The target is the ATP synthase epsilon chain.

Target sequence: MATMQCDVVSVKESIYSGQVTMLIAKGAGGELGILPGHAPLVTLLQPGPIRVQLENGTEEIVYVSGGVLEVQPHVVTVLADTAIRADNLDEAAILEARKNAEQLLANQKSDLDSAAALASLSEISGQLETIRKIKNRAL

Starting nanobody (VHH), numbered sequentially along the chain: EVQLVESGGGLVQTGGSLRLSCTASGSISSFLAMGWYRQVPGTQYELVAGILKSGAARYEDSVKGRFTISRDNAKNTLYLQMNSLKPEDTGMYYCAGIDSKTRKNSWGQGTQVTVSS

The two are predicted to dock like this:
Amino acid sequence: MATMQCDVVSVKESIYSGQVTMLIAKGAGGELGILPGHAPLVTLLQPGPIRVQLENGTEEIVYVSGGVLEVQPHVVTVLADTAIRADNLDEAAILEARKNAEQLLANQKSDLDSAAALASLSEISGQLETIRKIKNRAL
Amino acid sequence: EVQLVESGGGLVQTGGSLRLSCTASGSISSFLAMGWYRQVPGTQYELVAGILKSGAARYEDSVKGRFTISRDNAKNTLYLQMNSLKPEDTGMYYCAGIDSKTRKNSWGQGTQVTVSS
Repeated sequence: MATMQCDVVSVKESIYSGQVTMLIAKGAGGELGILPGHAPLVTLLQPGPIRVQLENGTEEIVYVSGGVLEVQPHVVTVLADTAIRADNLDEAAILEARKNAEQLLANQKSDLDSAAALASLSEISGQLETIRKIKNRAL
Repeated sequence: EVQLVESGGGLVQTGGSLRLSCTASGSISSFLAMGWYRQVPGTQYELVAGILKSGAARYEDSVKGRFTISRDNAKNTLYLQMNSLKPEDTGMYYCAGIDSKTRKNSWGQGTQVTVSS
């Protein structure tokens, strides 16, 4: 089975590095599946899961808060704004953050504050989606 | 180990511009990604912008359209052009990067940017 090098990094750390058979990510226009040999592509990422499938049949899942996906035929790179392995997400803290952001949005008096609250809710939605992917993953 | 050194910070009025530079003691081509963080003392570090070796770039929402990140491999220098500066942009700005082989980060000492009203 063909593989490609996959790197998921932020500016300050590497979250995943290895050979993969497929990468699945949320692009600006929807979900993308990247296989080895894919034509060059650069696209922005929405907050959500990055799923990588390994040659041995396992899957690794990383949450990214946003970023850019760069595809070359034998290398795929994610530059994430922030990233964390899905197993390290704290669901209780995320649900509390959602409640706070919803309260802030309901009480907004300015366009800037509304934009910040909406950005937070987008990130929270992506984190919850990532947690759901972990909970639904076959072991 | 590659050392990173920032320069170009200073005091500027609201609406002004600054260009930050980050120079490396070795080759920046070894970095898979480089970028800029900022911090107001007592707060968390905030990602400002990041850039891949290819030039593909990502910006924090509050700086989009005002800041431009670029890298010049021949000069071993990463740049951050900051336009339309606001008091909220005040902070210590740090250059950072992730080595493509070792996956270790390099982090500079910082340069102060102060935007007055």

All structures and binding outcomes here are computational predictions, and none has been measured.

## Design 1: I98K

How does the starting nanobody respond to I98K in CDR3?

Result: The calculation strongly disfavors it. Binder Ile98 packs against target Val11, Lys12 and Glu13, whereas the lysine variant has no reliable pose. Lysine may fit poorly because it brings a positive charge close to Val11 and Lys12.

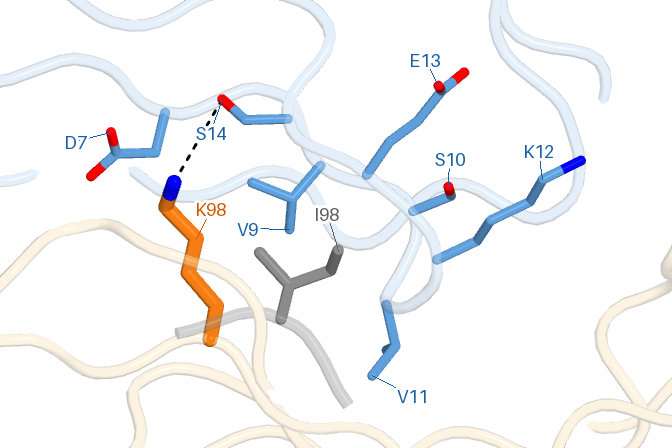
I98K near target Val11, Lys12 and Glu13, with the old side chain gray, the new one orange and target residues blue. Dashes in these pictures mark polar contacts in a single prediction; a bond that most other predictions lack is treated as absent in the text.

## Design 2: G35S

What does G35S in CDR1 do?

Result: A large loss of affinity is expected. Binder Gly35 only grazes target Val11, and with serine no dependable complex emerges. There may be little room here for a side chain.

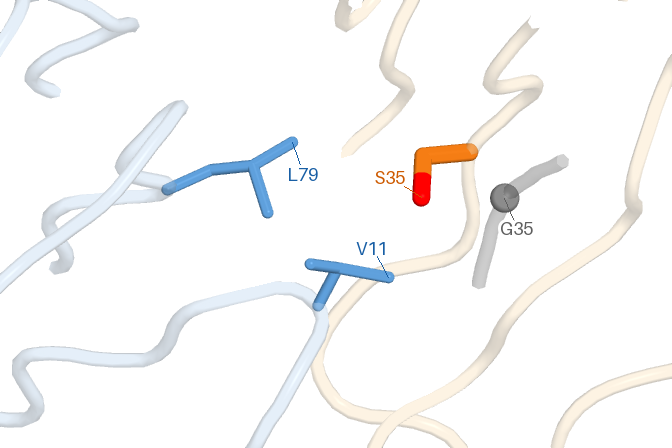
G35S with target Val11 and Leu79.

## Design 3: N105W

How does N105W in CDR3 fare?

Result: It is heavily disfavored by the calculation. Binder Asn105 rests against target Lys12, while tryptophan leaves the binding pose uncertain. Its large ring is probably a poor replacement for a small polar amide.

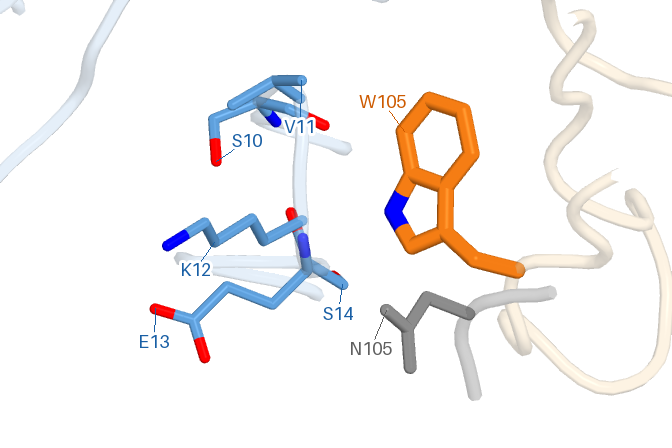
N105W beside target residues Ser10 to Ser14.

## Design 4: G35M

What happens with G35M in CDR1?

Result: Predicted affinity falls sharply, and no credible pose is found. Methionine could in principle complement target Val11, but like serine it appears to need space that glycine leaves free.

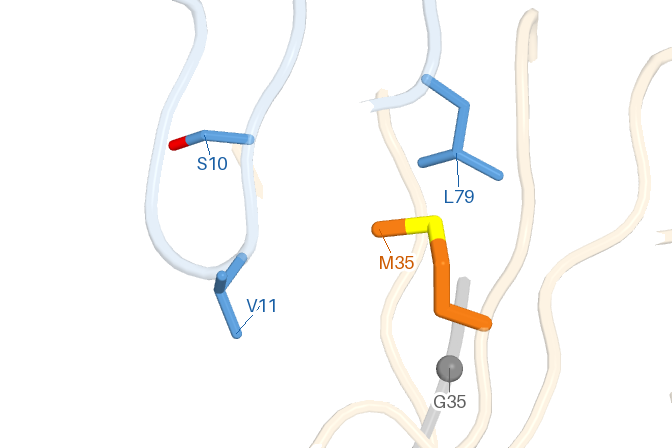
G35M with target Ser10, Val11 and Leu79.

## Design 5: A33Y

What is the effect of A33Y in CDR1?

Result: This substitution is expected to reduce affinity. Binder Ala33 lies at the edge of contact with target Val9, Ser10, Val11 and Leu79. The variant adopts another pose, with Tyr33 against target Glu102, Leu105 and Leu121, suggesting that the original site cannot accommodate the ring.

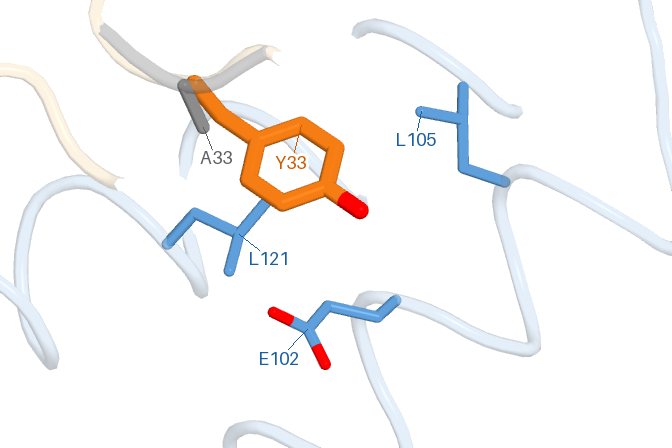
A33Y with target Glu102, Leu105 and Leu121, the old binder overlaid on the new pose.

## Design 6: R58K

How does R58K in CDR2 compare with the current lead?

Result: The calculation disfavors it. Like arginine, binder Lys58 packs against target Gly67 and Asp81 and forms a salt bridge with the latter. Elsewhere, binder Ile98 trades contact with target Lys12 for Ser14. The contacts give no clear cause, but keeping the charge is not enough.

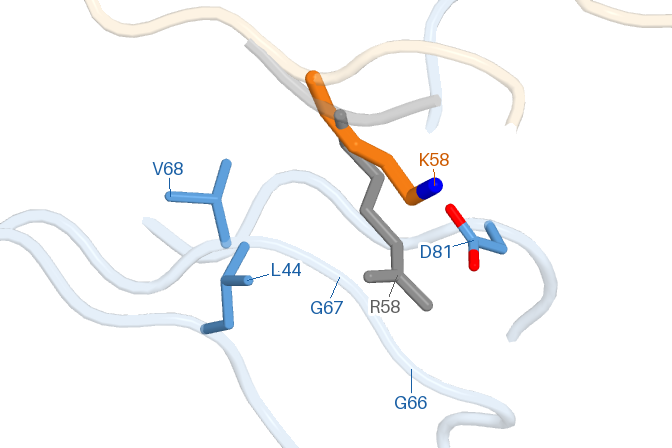
R58K with target Gly67, Val68 and Asp81.

## Design 7: G35A

What follows from G35A in CDR1?

Result: Affinity is expected to drop. Binder Ala35 makes fuller contact with target Val11 than glycine does, while binder Ile98 shifts from target Lys12 to Ser14. Even a methyl group may disturb the fit, though at less cost than serine or methionine.

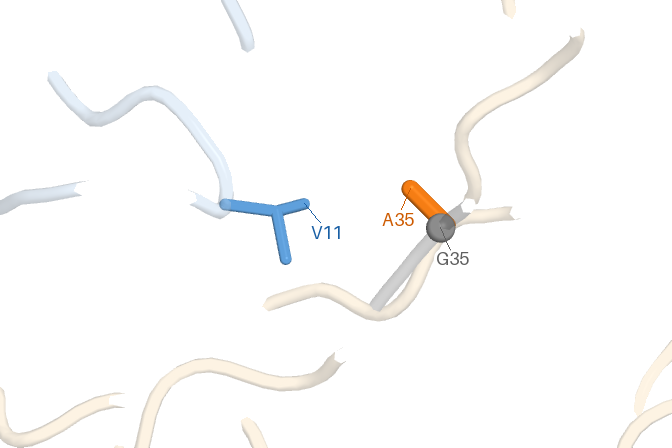
G35A beside target Val11.

## Design 8: G50Y

How does the calculation treat G50Y in CDR2?

Result: It is strongly disfavored. Binder Gly50 just brushes target Val11 and Leu79, and the tyrosine variant cannot be placed with confidence. The ring probably crowds these residues.

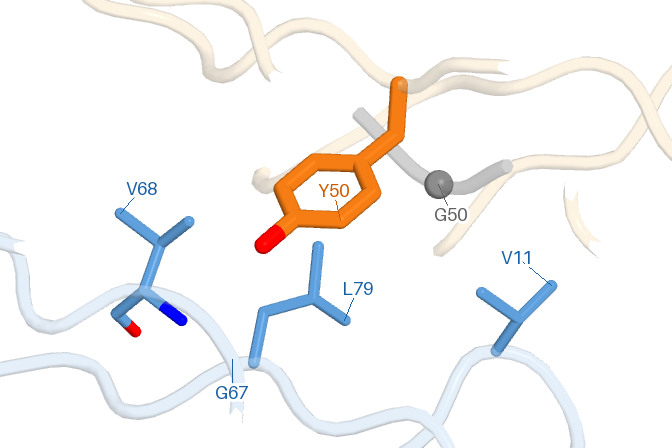
G50Y with target Val11, Gly67, Val68 and Leu79.

## Design 9: G35F

What does G35F in CDR1 mean for binding?

Result: It is expected to reduce affinity greatly. The light contact of binder Gly35 with target Val11 gives way to an unresolved pose. Every replacement tried here does worse than glycine, consistent with a very tight space.

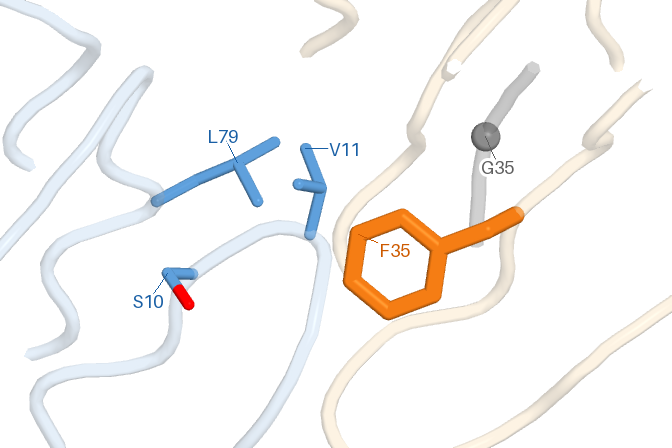
G35F with target Ser10, Val11 and Leu79.

## Design 10: I98W

How does I98W in CDR3 perform?

Result: Predicted affinity is essentially unchanged, and the current lead stays. Binder Trp98 keeps contact with target Lys12 and Glu13, reaches Val9 and Ser14, and replaces packing on Val11 with a hydrogen bond between backbones. However, binder Tyr37 loses target Lys12, and binder Arg103 loses both its salt bridge to target Asp7 and its packing on Ser14. Gains and losses seem to cancel.

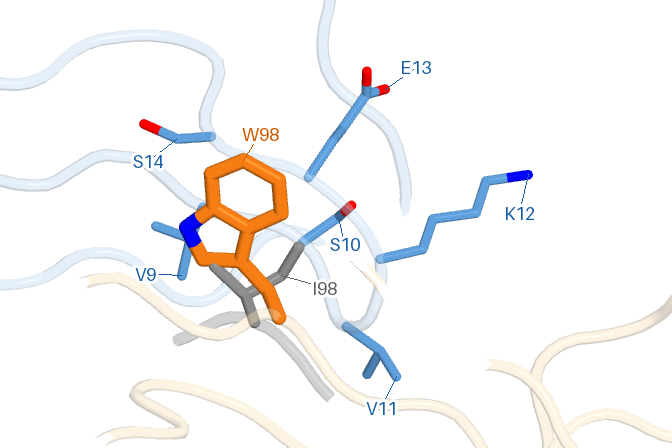
I98W beside target residues Val9 to Ser14.

## Design 11: I98P

What comes of I98P in CDR3?

Result: The calculation disfavors it by a wide margin. No trustworthy pose replaces the packing of binder Ile98 along target Val11 to Glu13. Proline restricts the backbone and lacks an amide hydrogen, so it may distort the loop in a way tryptophan does not.

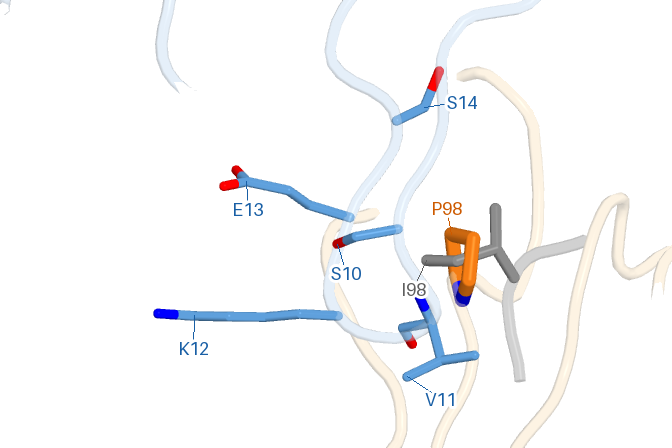
I98P beside target residues Ser10 to Ser14.

## Design 12: A56V

What does A56V in CDR2 do?

Result: It is expected to enhance affinity and is carried forward in the current lead. Binder Ala56 hardly reaches target Val42, Val68 and Leu79, whereas valine packs against Val42 and Val68. Its added methyl groups appear to fill a small hydrophobic gap.

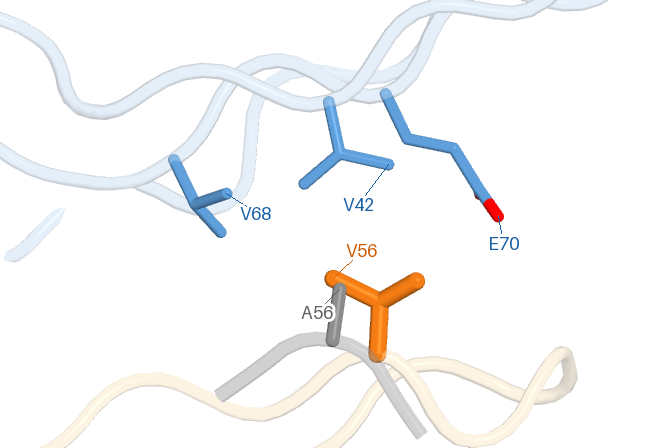
A56V with target Val42, Val68 and Glu70.

## Design 13: N105F

How does N105F in CDR3 fare against the current lead?

Result: A steep fall in affinity is predicted. In the current lead, binder Asn105 packs against target Lys12 and hydrogen-bonds to its backbone. Phenylalanine contacts target Val11 and Lys12 but cannot make that bond. Together with N105W, this suggests that a compact polar group suits the position better than an aromatic ring.

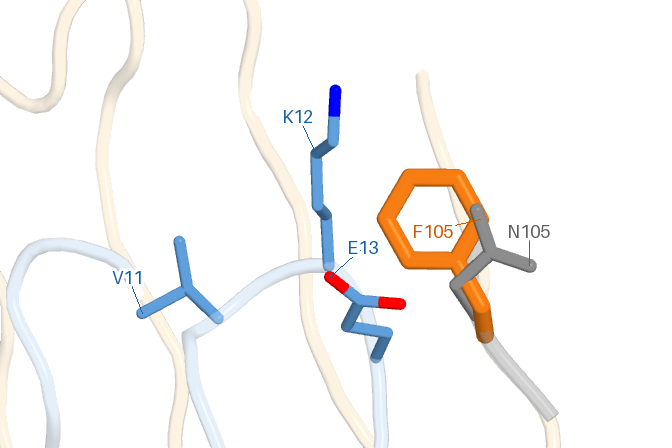
N105F with target Val11, Lys12 and Glu13.

## Design 14: V56L

What is the effect of V56L in CDR2?

Result: Leucine is strongly disfavored by the calculation. It touches target Val42 and Val68 just as binder Val56 does, so the contacts alone do not explain the loss. Perhaps alanine underfills the gap and leucine overfills it.

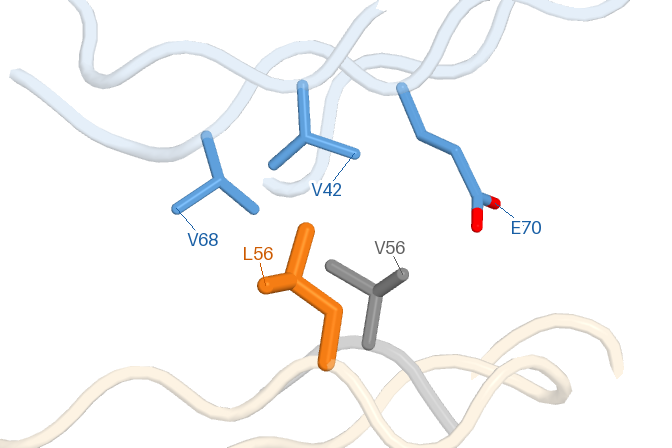
V56L with target Val42, Val68 and Glu70.

## Design 15: R58L

How does R58L in CDR2 affect binding?

Result: The calculation favors it, and it joins A56V in the current lead. Binder Leu58 gives up arginine's packing and salt bridge with target Asp81, keeps Gly67, and gains Leu79 and Ala80. Since lysine retains the bridge yet does worse than arginine, nonpolar fit seems to matter more here than charge pairing.

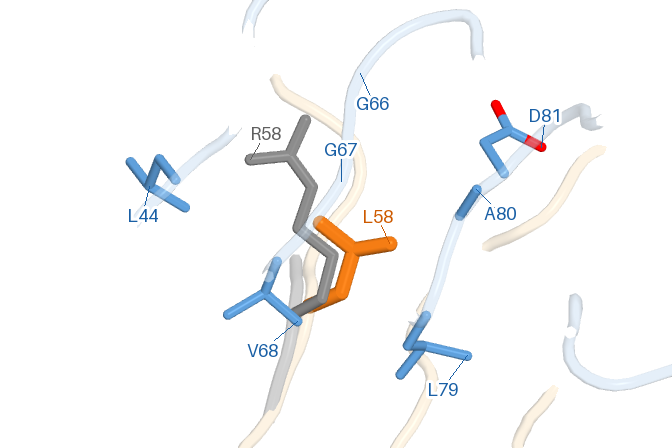
R58L with target Gly67, Leu79, Ala80 and Asp81.

## Design 16: G97M

What happens with G97M in CDR3?

Result: Lower affinity is expected. Binder Met97, like glycine, makes only glancing contact with target Val11. Binder Tyr37 gains a hydrogen bond to the backbone of that valine, but binder Leu32 loses target Val9. The extra bulk may shift its neighbors without adding useful packing.

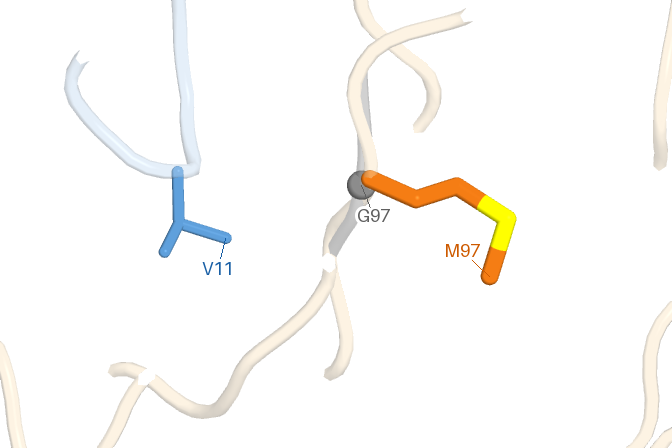
G97M beside target Val11.

## Design 17: G50I

How does G50I in CDR2 compare with the current lead?

Result: It is expected to reduce affinity substantially. Binder Gly50 lies lightly against target Val11 and Leu79, and isoleucine yields no convincing pose. As with tyrosine, crowding probably outweighs any hydrophobic benefit.

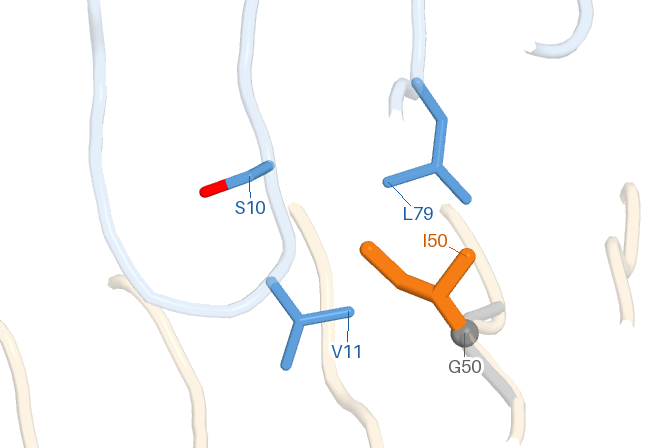
G50I with target Ser10, Val11 and Leu79, the variant overlaid on the earlier design's pose.

## The resulting nanobody

The best design overall carries A56V and R58L. The calculation favors it strongly over the starting nanobody, although its modelled interface is only moderately confident.

Final sequence: EVQLVESGGGLVQTGGSLRLSCTASGSISSFLAMGWYRQVPGTQYELVAGILKSGVALYEDSVKGRFTISRDNAKNTLYLQMNSLKPEDTGMYYCAGIDSKTRKNSWGQGTQVTVSS

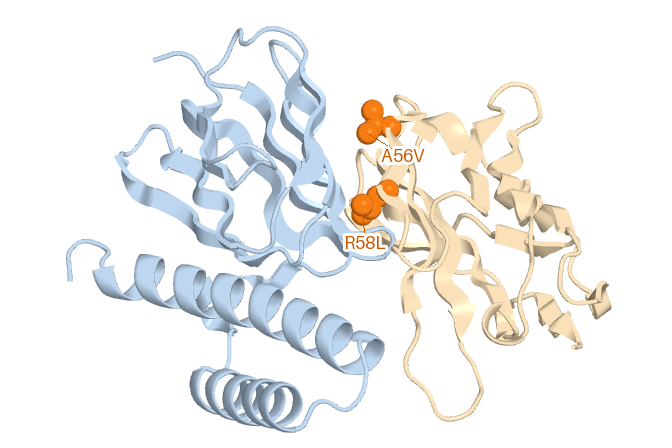
The whole final complex, with the target pale blue, the binder pale orange and the side chains that differ from the start as orange spheres.

## What this target wants

The predictions favor closely fitted hydrophobic side chains in CDR2: valine at binder position 56, against target Val42, Val68 and Glu70, and leucine at 58, against target Gly67, Leu79 and Ala80. Nearby, binder Leu52 covers target Glu70, Thr77 and Leu79, and binder Ser54 hydrogen-bonds to Glu70.

Around target Val11 and Lys12, the predictions favor a sizeable nonpolar residue at binder position 98, either isoleucine or tryptophan, and asparagine at 105 to reach the target backbone. Binder Tyr37, Leu47 and Trp107 also pack around this loop, binder Leu32 meets target Asp7 and Val9, and binder Arg103 pairs with target Asp7 and hydrogen-bonds to Ser17. These supporting residues, like Leu52 and Ser54, are never varied, so their importance is inferred from contacts alone. The same goes for a possible repulsion between binder Glu60 and target Asp81.

The predictions argue against replacing binder Gly35, Gly50 or Gly97, or putting a large ring at Ala33, all of which lie close to target Val11 and seem to need to stay small. They also disfavor leucine at binder position 56, lysine at 58, lysine or proline at 98, and aromatic rings at 105.